Student: Which surface of the target does this antibody Fv cover?

Tutor: It covers a strand with exposed backbone, the neighbouring strands and loops, and one side of a helix on a putative pterin-4-alpha-carbinolamine dehydratase from Anaerolinea thermolimosa. Every complex here is modelled, so structures and binding outcomes alike are predictions, not measurements.

Student: Here is the target sequence: MPDLHLMKCVPCHGQVLPLTRDEITSLLPQVGTWNLVEERGELRLQRRVKTSGFRGAIKLANQIAEIAEQEDHHPSMLVEYGWLTITWWTHAIGGLHKNDFIMAAKTDQLIEDLR

And here is the starting antibody: VH: QVQLVQSGAEVKKPGSSVKVSCKASGGSLSKHAVSWVRQAPGQGLEWMGWIIPKYGITNYAQKFQGRVIITADESSNTAYMELNSLKSEDTAVYYCAKPKPDEDYPGMLGGPYGLGIWGQGTMVTVSS VL: DIVLTQTPLSLPVSLGDQASISCRSSQSLLHSNENTYLHWYLQKPGQSPKLLIYKVSNRASGVPDRFSGSGSGTDFTLKISRVEAEDLGVYFCSQSTFIKPITFGAGTKLELK

Predicted complex (target, then binder):
Amino acid sequence: MPDLHLMKCVPCHGQVLPLTRDEITSLLPQVGTWNLVEERGELRLQRRVKTSGFRGAIKLANQIAEIAEQEDHHPSMLVEYGWLTITWWTHAIGGLHKNDFIMAAKTDQLIEDLR
Amino acid sequence: QVQLVQSGAEVKKPGSSVKVSCKASGGSLSKHAVSWVRQAPGQGLEWMGWIIPKYGITNYAQKFQGRVIITADESSNTAYMELNSLKSEDTAVYYCAKPKPDEDYPGMLGGPYGLGIWGQGTMVTVSS
Amino acid sequence: DIVLTQTPLSLPVSLGDQASISCRSSQSLLHSNENTYLHWYLQKPGQSPKLLIYKVSNRASGVPDRFSGSGSGTDFTLKISRVEAEDLGVYFCSQSTFIKPITFGAGTKLELK
Repeated sequence: MPDLHLMKCVPCHGQVLPLTRDEITSLLPQVGTWNLVEERGELRLQRRVKTSGFRGAIKLANQIAEIAEQEDHHPSMLVEYGWLTITWWTHAIGGLHKNDFIMAAKTDQLIEDLR
Repeated sequence: QVQLVQSGAEVKKPGSSVKVSCKASGGSLSKHAVSWVRQAPGQGLEWMGWIIPKYGITNYAQKFQGRVIITADESSNTAYMELNSLKSEDTAVYYCAKPKPDEDYPGMLGGPYGLGIWGQGTMVTVSS
Repeated sequence: DIVLTQTPLSLPVSLGDQASISCRSSQSLLHSNENTYLHWYLQKPGQSPKLLIYKVSNRASGVPDRFSGSGSGTDFTLKISRVEAEDLGVYFCSQSTFIKPITFGAGTKLELK
């Protein structure tokens, strides 16, 4: 399996089917720091990260926003004092697409590079 | 209280397959990952994999990749573990186990959780 | 894969002794959410394992307060303040981080001298 963090997102429209159970299973090992969660009946990738106060959370959110704009695939983010929660899913298909795994892996690389 | 009841002991020949069942009662298997763990006689615990029953998403230990198939049937509230190409070193007690959900992350499906509920174990003996 | 090394492998005691069991991880178990998913199990002869301590220091339901867990990063300890006969058996540490493989220590047998 190619390294997800090196891949590019592809355009995703509502005609694309969500990933199958086997496809998700094959991708999970590359995003081992993420939670597989169910929200509103839909699968999502979620990670909560400790940050340096509120400004640290905002700074990290802005850096994730930059890669989201580069790949034209966007997360939800919850900014709290000392925390950032990042959630990837594909709204147009109501579930997980390979792009979500790619972006989760790129997010991991970004967090590791900032250490 | 949720209980996990496993199928009975089995004696198998090398090269054959075994399928162990794990039925939940007093609650649903549902969302949280169900793990399979084995223990060879006199040995420690070895995790084989888990399944999120609602979605059929699995995670296998590398040692068992290609030989183990973990499935679940929500209608019968039962998880299954099938181990193929059996060898004498697969002789072990096989446990299913269900996690204690994390109160901080209640929506979480896969499991950082401690395994709070264990089946009684199924002895599988592989011999000529 | 994360390797857990337990010491000692065998721990002979007298009833009433304090007992201490170590679990060392090959890499830090501290998650980015500041939780540490290190657990302890007790397996009595002929029984299934039973969750004793979860997330380093939290006692599972029905576990007496003579059991305590501590540690951080790579080094963890289970202590029994006063060993009773019902505490005899094999203790396993385990880690479970979200999607990564679950691993167990080799076990520590707590037995009478």

Tutor: H: and L: mark the antibody's heavy and light chains, each numbered sequentially. Target residues have no prefix.

Student: The first step is H:K31R with H:T58S. The lysine forms a salt bridge with E38, and the threonine's backbone hydrogen-bonds to T25. What happens?

Tutor: The prediction is about level, so the start remains the working design. Both interactions survive, as expected when the charge is conserved and the hydrogen bond uses backbone.

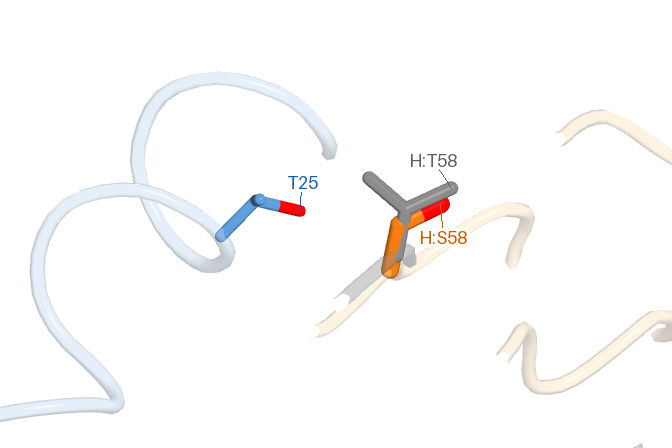
H:T58S beside T25, with the old side chain gray, the new one orange and the target blue. Here and below, any dashes link polar atoms that lie close in one sampled model; the text counts only contacts that most of the models share.

Student: What about H:I52K with L:F98N? The isoleucine grazes L36, while the phenylalanine lies against T33, W34 and N35.

Tutor: That comes out far behind in the prediction, with no reliable placement of the antibody. Both edits turn hydrophobic side chains polar, which probably suits this patch poorly.

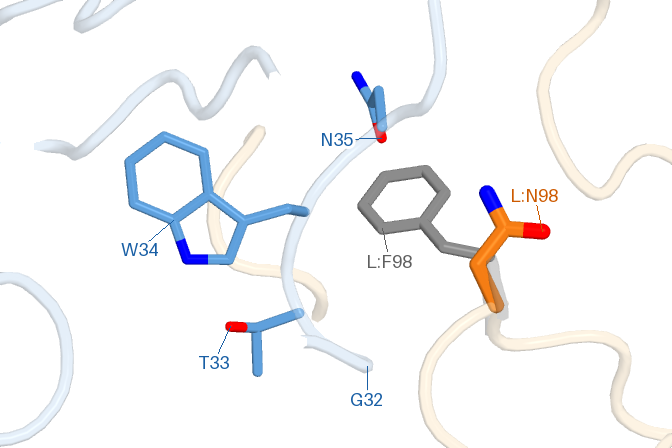
L:F98N overlaid on the earlier pose, near G32, T33, W34 and N35.

Student: Next come H:G110L and L:S32D. The glycine only brushes L36. The serine hydrogen-bonds to R47, touches V49 and pairs backbones with K50.

Tutor: This outperforms the start in silico and becomes the working design. L:D32 keeps the backbone bond and forms salt bridges with R47 and R115, while H:L110 only skims N35 and L36. Elsewhere, L:I99 gains W34 and some other packing is lost. An acid between arginines is a plausible reason, though neither edit is tested alone.

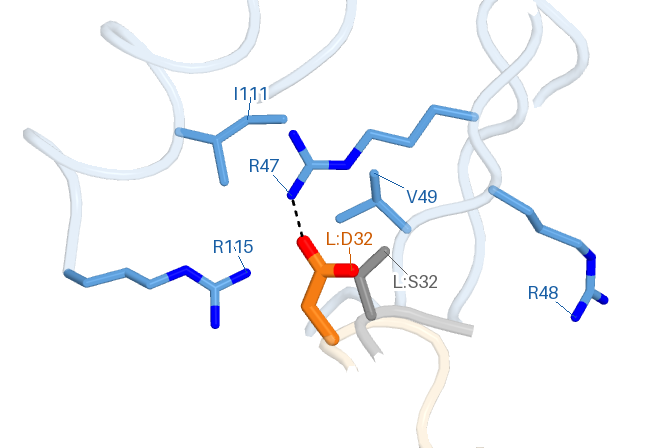
L:S32D with R47, R48, V49, I111 and R115.

Student: Then H:G107N, L:N33D and L:E34G? The glycine pairs backbones with E38, the asparagine grazes R48, K50 and W83, and the glutamate rests on K50 and W83.

Tutor: They roughly tie with the working design and are not kept. H:N107 adds packing against E38, and L:D33 meets R48 through packing and a backbone bond, but L:G34 hardly reaches W83. Gains and losses may cancel.

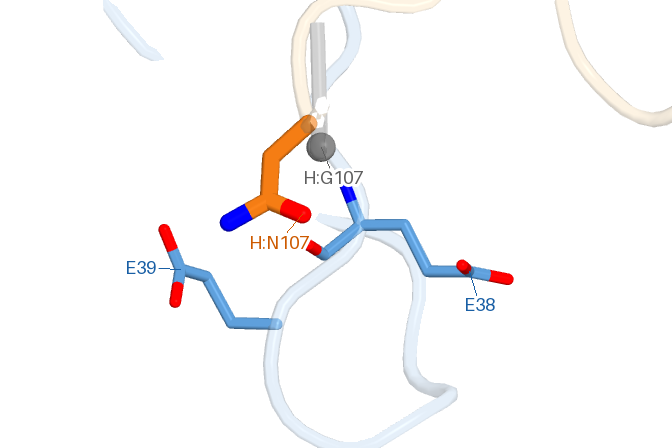
H:G107N beside E38 and E39.

Student: Suppose H:G107N and L:N33D come with L:E34M and H:M108E instead. The old H:M108 only skims N35, L36 and V37.

Tutor: That set comes out ahead in the prediction, and all four edits carry forward. The added E38 and R48 contacts recur, L:M34 preserves packing against K50 and W83, and H:E108 hydrogen-bonds to N35. H:Y55 also reaches G41, and H:I57 reaches L43. Adding contacts without surrendering that packing may explain the gain.

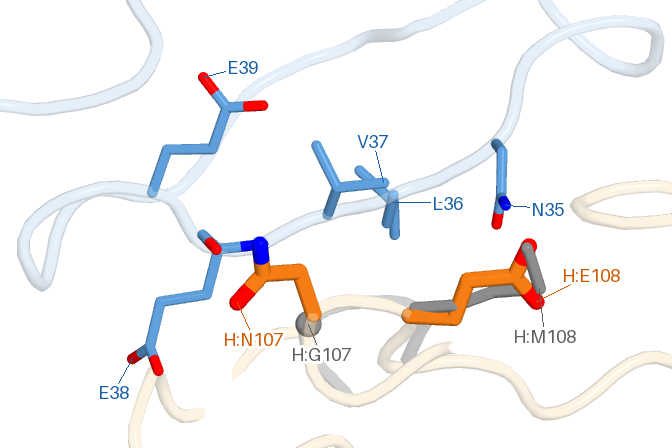
H:G107N and H:M108E along N35, L36, V37, E38 and E39.

Student: How do L:F98Y and L:I99L fare? The phenylalanine sits on W34 and N35, the isoleucine on L28, G32, W34 and L36.

Tutor: They underperform in silico and are dropped. Neither new residue holds a stable contact, and L:H31 loses its bond to the T33 backbone. Even similar side chains can apparently unseat this loop when changed together.

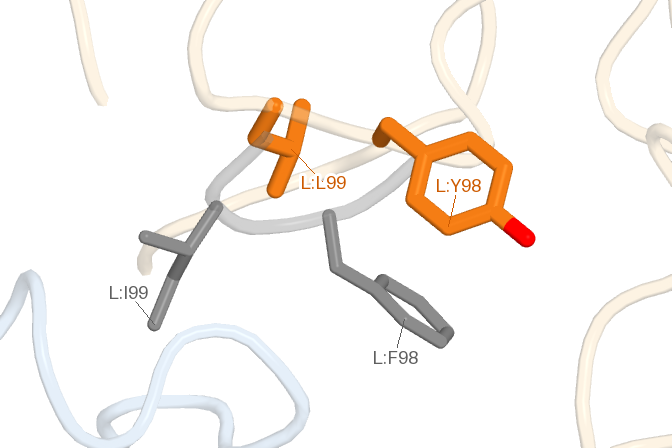
L:I99L and L:F98Y, with the old binder overlaid on the new pose.

Student: Now take H:K54Y, H:Y55F, H:N107Q and L:D33Y. The lysine salt-bridges E38, and the tyrosine hydrogen-bonds to E38 and G41 while touching L43. The asparagine and aspartate pair backbones with E38 and R48, respectively.

Tutor: The variant falls far behind in the prediction, without a trustworthy binding arrangement. Losing both the charge and the hydroxyl facing E38 could matter, as could the added bulk, but the edits cannot be separated.

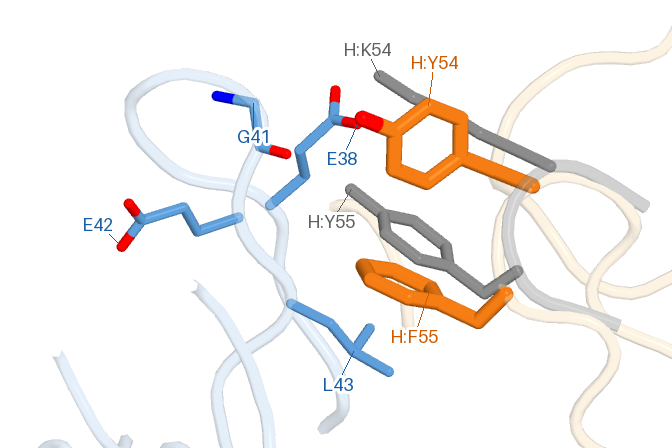
H:Y55F and H:K54Y overlaid on the earlier pose, near E38, G41, E42 and L43.

Student: And H:E103P, L:M34G and L:T97S? The glutamate has no lasting contact, the methionine leans on K50 and W83, and the threonine brushes G32.

Tutor: It is about even, so the working design stands. H:P103 and L:S97 have no stable partners, and L:G34 only grazes W83. The methionine's packing therefore looks dispensable, which weakens its part in our earlier explanation.

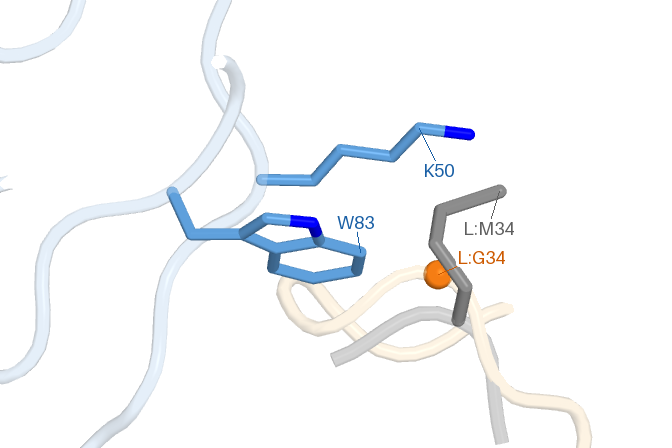
L:M34G beside K50 and W83.

Student: What of H:L109I with L:F98L? The leucine pairs backbones with L36 and lies along L36, V37 and E38. The phenylalanine still covers W34 and N35.

Tutor: Neither ahead nor behind, this step is not adopted. H:I109 retains the backbone bond and touches L36, V37 and L43, while L:L98 still meets W34 and N35. Both positions seem to accept another hydrophobic shape.

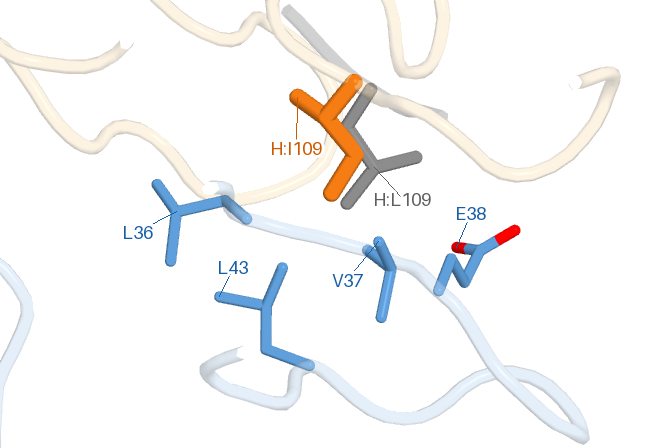
H:L109I with L36, V37, E38 and L43.

Student: Next are H:Y55R, H:T58Q and L:D32N. The tyrosine contacts E38, G41 and L43, the threonine hydrogen-bonds to T25, and the aspartate salt-bridges R47 while contacting V49 and K50.

Tutor: These underperform by a wide margin in silico, leaving no dependable complex. Neutralizing the aspartate and removing the aromatic ring are both plausible causes.

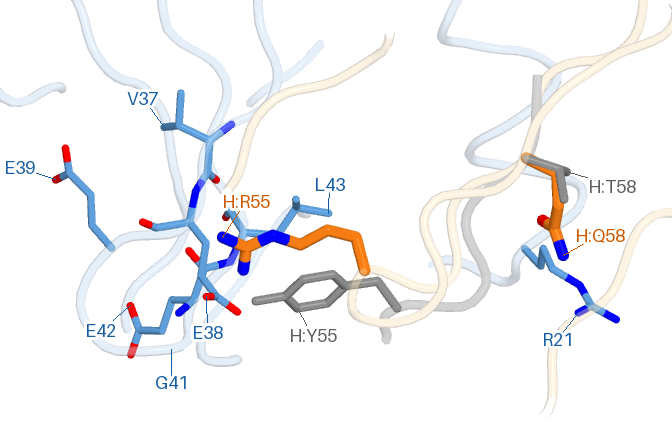
H:Y55R and H:T58Q overlaid on the earlier pose, near R21, E38, G41 and L43.

Student: How about H:T58K, H:N107Q, L:D33E and L:I99Y? The first three old residues bond to T25, E38 and R48, respectively, and the isoleucine sits against L28, G32, W34 and L36.

Tutor: The prediction puts them behind the working design. H:Q107 gains a hydrogen bond to Q46, and L:Y99 bonds to the W34 and L36 backbones. However, H:K58 scarcely reaches T25, L:E33 disengages, and L:D32 loses its K50 bond. The new bonds apparently do not repay those losses.

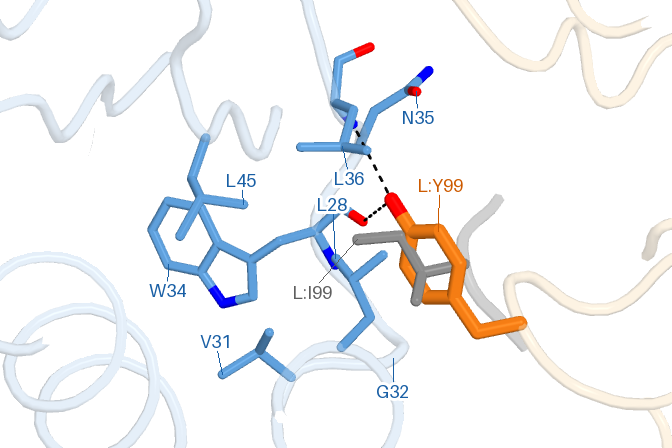
L:I99Y among L28, V31, G32, W34, N35, L36 and L45.

Student: Then H:Y55N, L:F98E and L:I99D? The tyrosine meets E38, G41 and L43, while the light-chain pair covers L28, G32 and W34 through L36.

Tutor: That lands far behind in the prediction, and its placement is uncertain. Acids against a largely nonpolar patch probably shed water without compensation, and the tyrosine's packing is removed too.

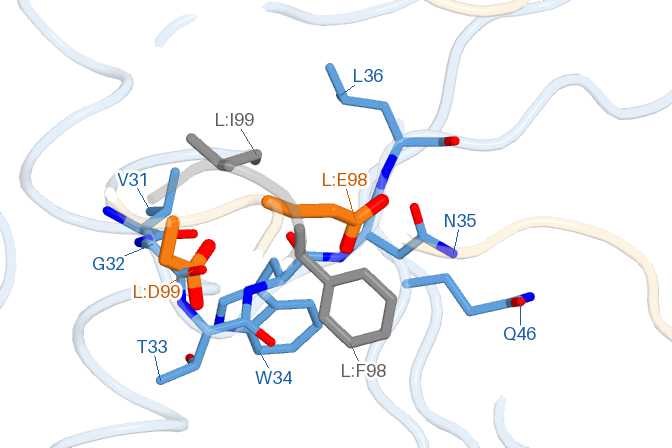
L:I99D and L:F98E overlaid on the earlier pose, near G32, W34, N35 and L36.

Student: What about H:Y55F, H:E103P and H:D104Q? The tyrosine hydrogen-bonds to E38 and G41 and touches L43, while neither acid has a stable target contact.

Tutor: Together they outperform the working design in silico and replace it. H:F55 nestles against E38, G41, E42 and L43, its backbone bonding to R21, and L:I99 gains a backbone bond with G32. The hydroxyl seems unnecessary here. H:P103 and H:Q104 make no lasting contact, but might contribute through loop shape or charge, so the ring cannot take sole credit.

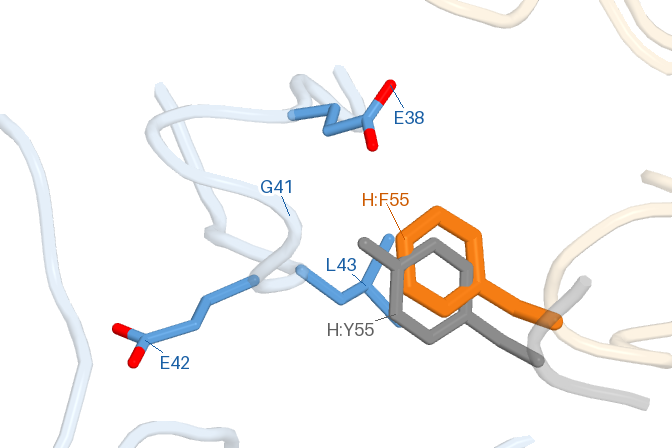
H:Y55F with E38, G41, E42 and L43.

Student: Now H:E108N and L:I99A. In this working design the glutamate only brushes N35, L36 and V37, and the isoleucine touches L28, G32, W34 and L36.

Tutor: The pair comes out behind in the prediction and is dropped. H:N108 settles against N35, but L:A99 keeps only L28 and G32, and H:F55 loses R21 and E42. Alanine is probably too short to reach W34 and L36.

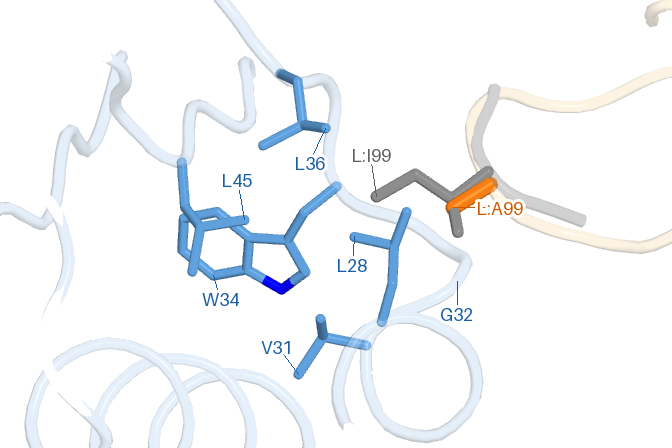
L:I99A among L28, V31, G32, W34, L36 and L45.

Student: And H:F55V with H:G56N? The ring covers E38, G41, E42 and L43, and the glycine grazes R21.

Tutor: This underperforms the working design in silico. H:N56 now rests against R21, but H:V55 retains just a glancing contact with E38. Valine likely cannot span the surface that the ring covers.

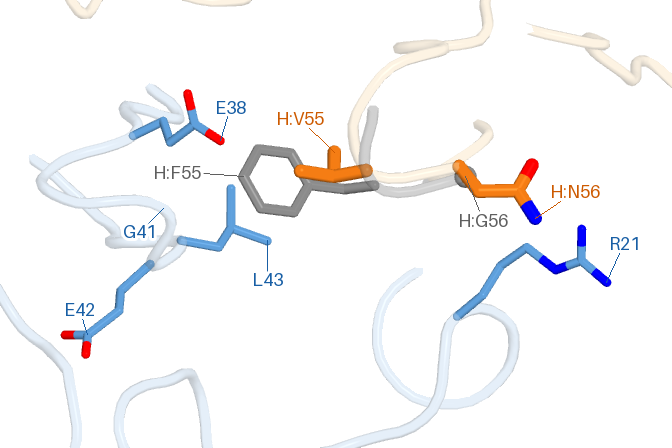
H:F55V and H:G56N with R21, E38, G41, E42 and L43.

Student: What follows from H:N107T, H:L110Q, L:D33N and L:M34Q? The asparagine pairs backbones with E38, and the leucine now rests on L36. The aspartate skims R48 and W83, and the methionine touches K50 and W83.

Tutor: They come out behind in the prediction and are not kept. H:T107 holds the backbone bond, H:Q110 hydrogen-bonds to N35 and L36, and the edited light-chain positions keep their partners. Those contacts do not explain the decline, though H:F55 and L:H31 lose their bonds to R21 and T33.

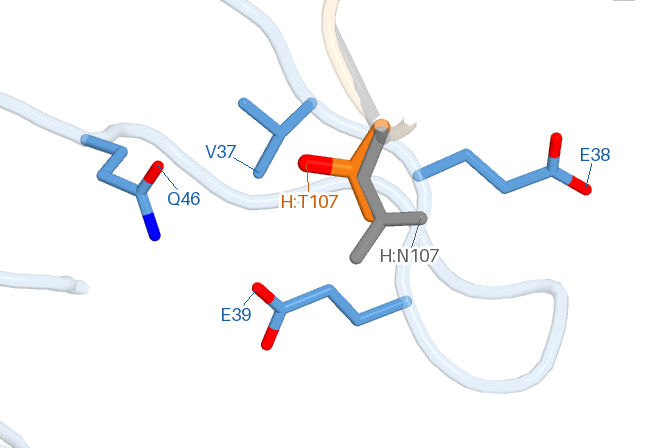
H:N107T beside V37, E38, E39 and Q46.

Student: How do H:F55V, H:G56F, H:I57S and L:D33E fare? The ring covers E38 and G41 through L43, and the isoleucine meets R21, I24 and L43. The glycine brushes R21, and the aspartate R48 and W83.

Tutor: They underperform heavily in silico, with no convincing placement. Shrinking both hydrophobic side chains probably removes packing that the relocated ring cannot replace.

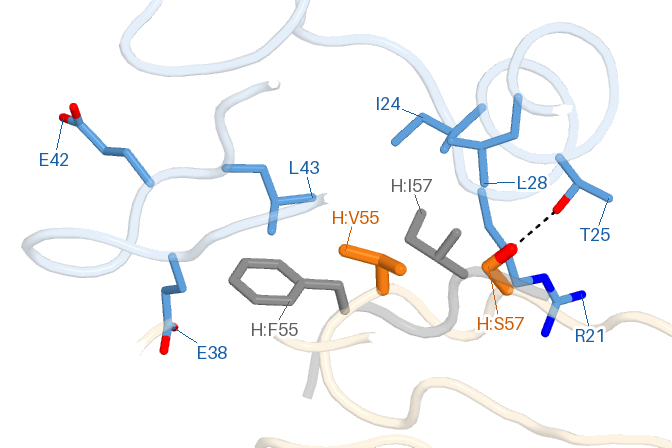
H:F55V and H:I57S overlaid on the earlier pose, near R21, I24, E38 and L43.

Student: Which design is best overall?

Tutor: The working design carrying H:Y55F, H:E103P, H:D104Q, H:G107N, H:M108E, H:G110L, L:S32D, L:N33D and L:E34M. It comes out far ahead of the start in the prediction, with a confidently modelled interface.

Its sequence is: VH: QVQLVQSGAEVKKPGSSVKVSCKASGGSLSKHAVSWVRQAPGQGLEWMGWIIPKFGITNYAQKFQGRVIITADESSNTAYMELNSLKSEDTAVYYCAKPKPDPQYPNELLGPYGLGIWGQGTMVTVSS VL: DIVLTQTPLSLPVSLGDQASISCRSSQSLLHDDMNTYLHWYLQKPGQSPKLLIYKVSNRASGVPDRFSGSGSGTDFTLKISRVEAEDLGVYFCSQSTFIKPITFGAGTKLELK

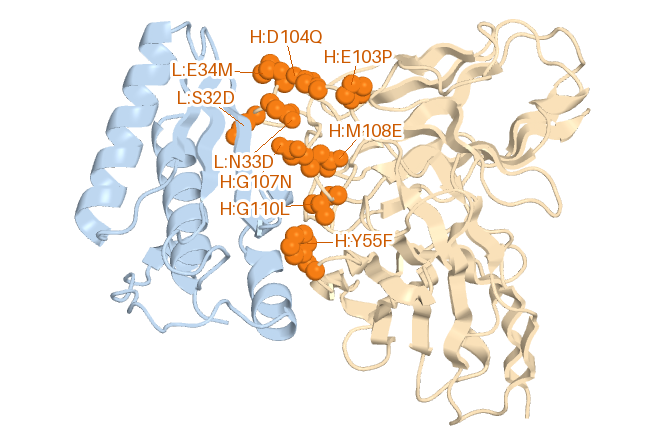
The final complex, with the target pale blue, the binder pale orange and side chains that differ from the start as orange spheres.

Student: So what does this target want from a binder?

Tutor: The predictions favor backbone pairing from H:N107 and H:L109 to E38 and L36, supported by matching charges: H:K54 at E38, and L:D32 at R47 and R115. They also favor an aromatic ring at H:55 over L43, a hydrophobic H:57 against the helix, and a small residue such as threonine or serine at H:58 beside T25. On the light chain, they favor phenylalanine or leucine at L:98 and isoleucine at L:99, covering the patch around L28 and W34, while L:34 is more forgiving.

They disfavor polar or acidic replacements on that patch, shrinking H:55, H:57 or L:99, and giving up the salt bridges. Since every step combines edits, each of these preferences remains an inference.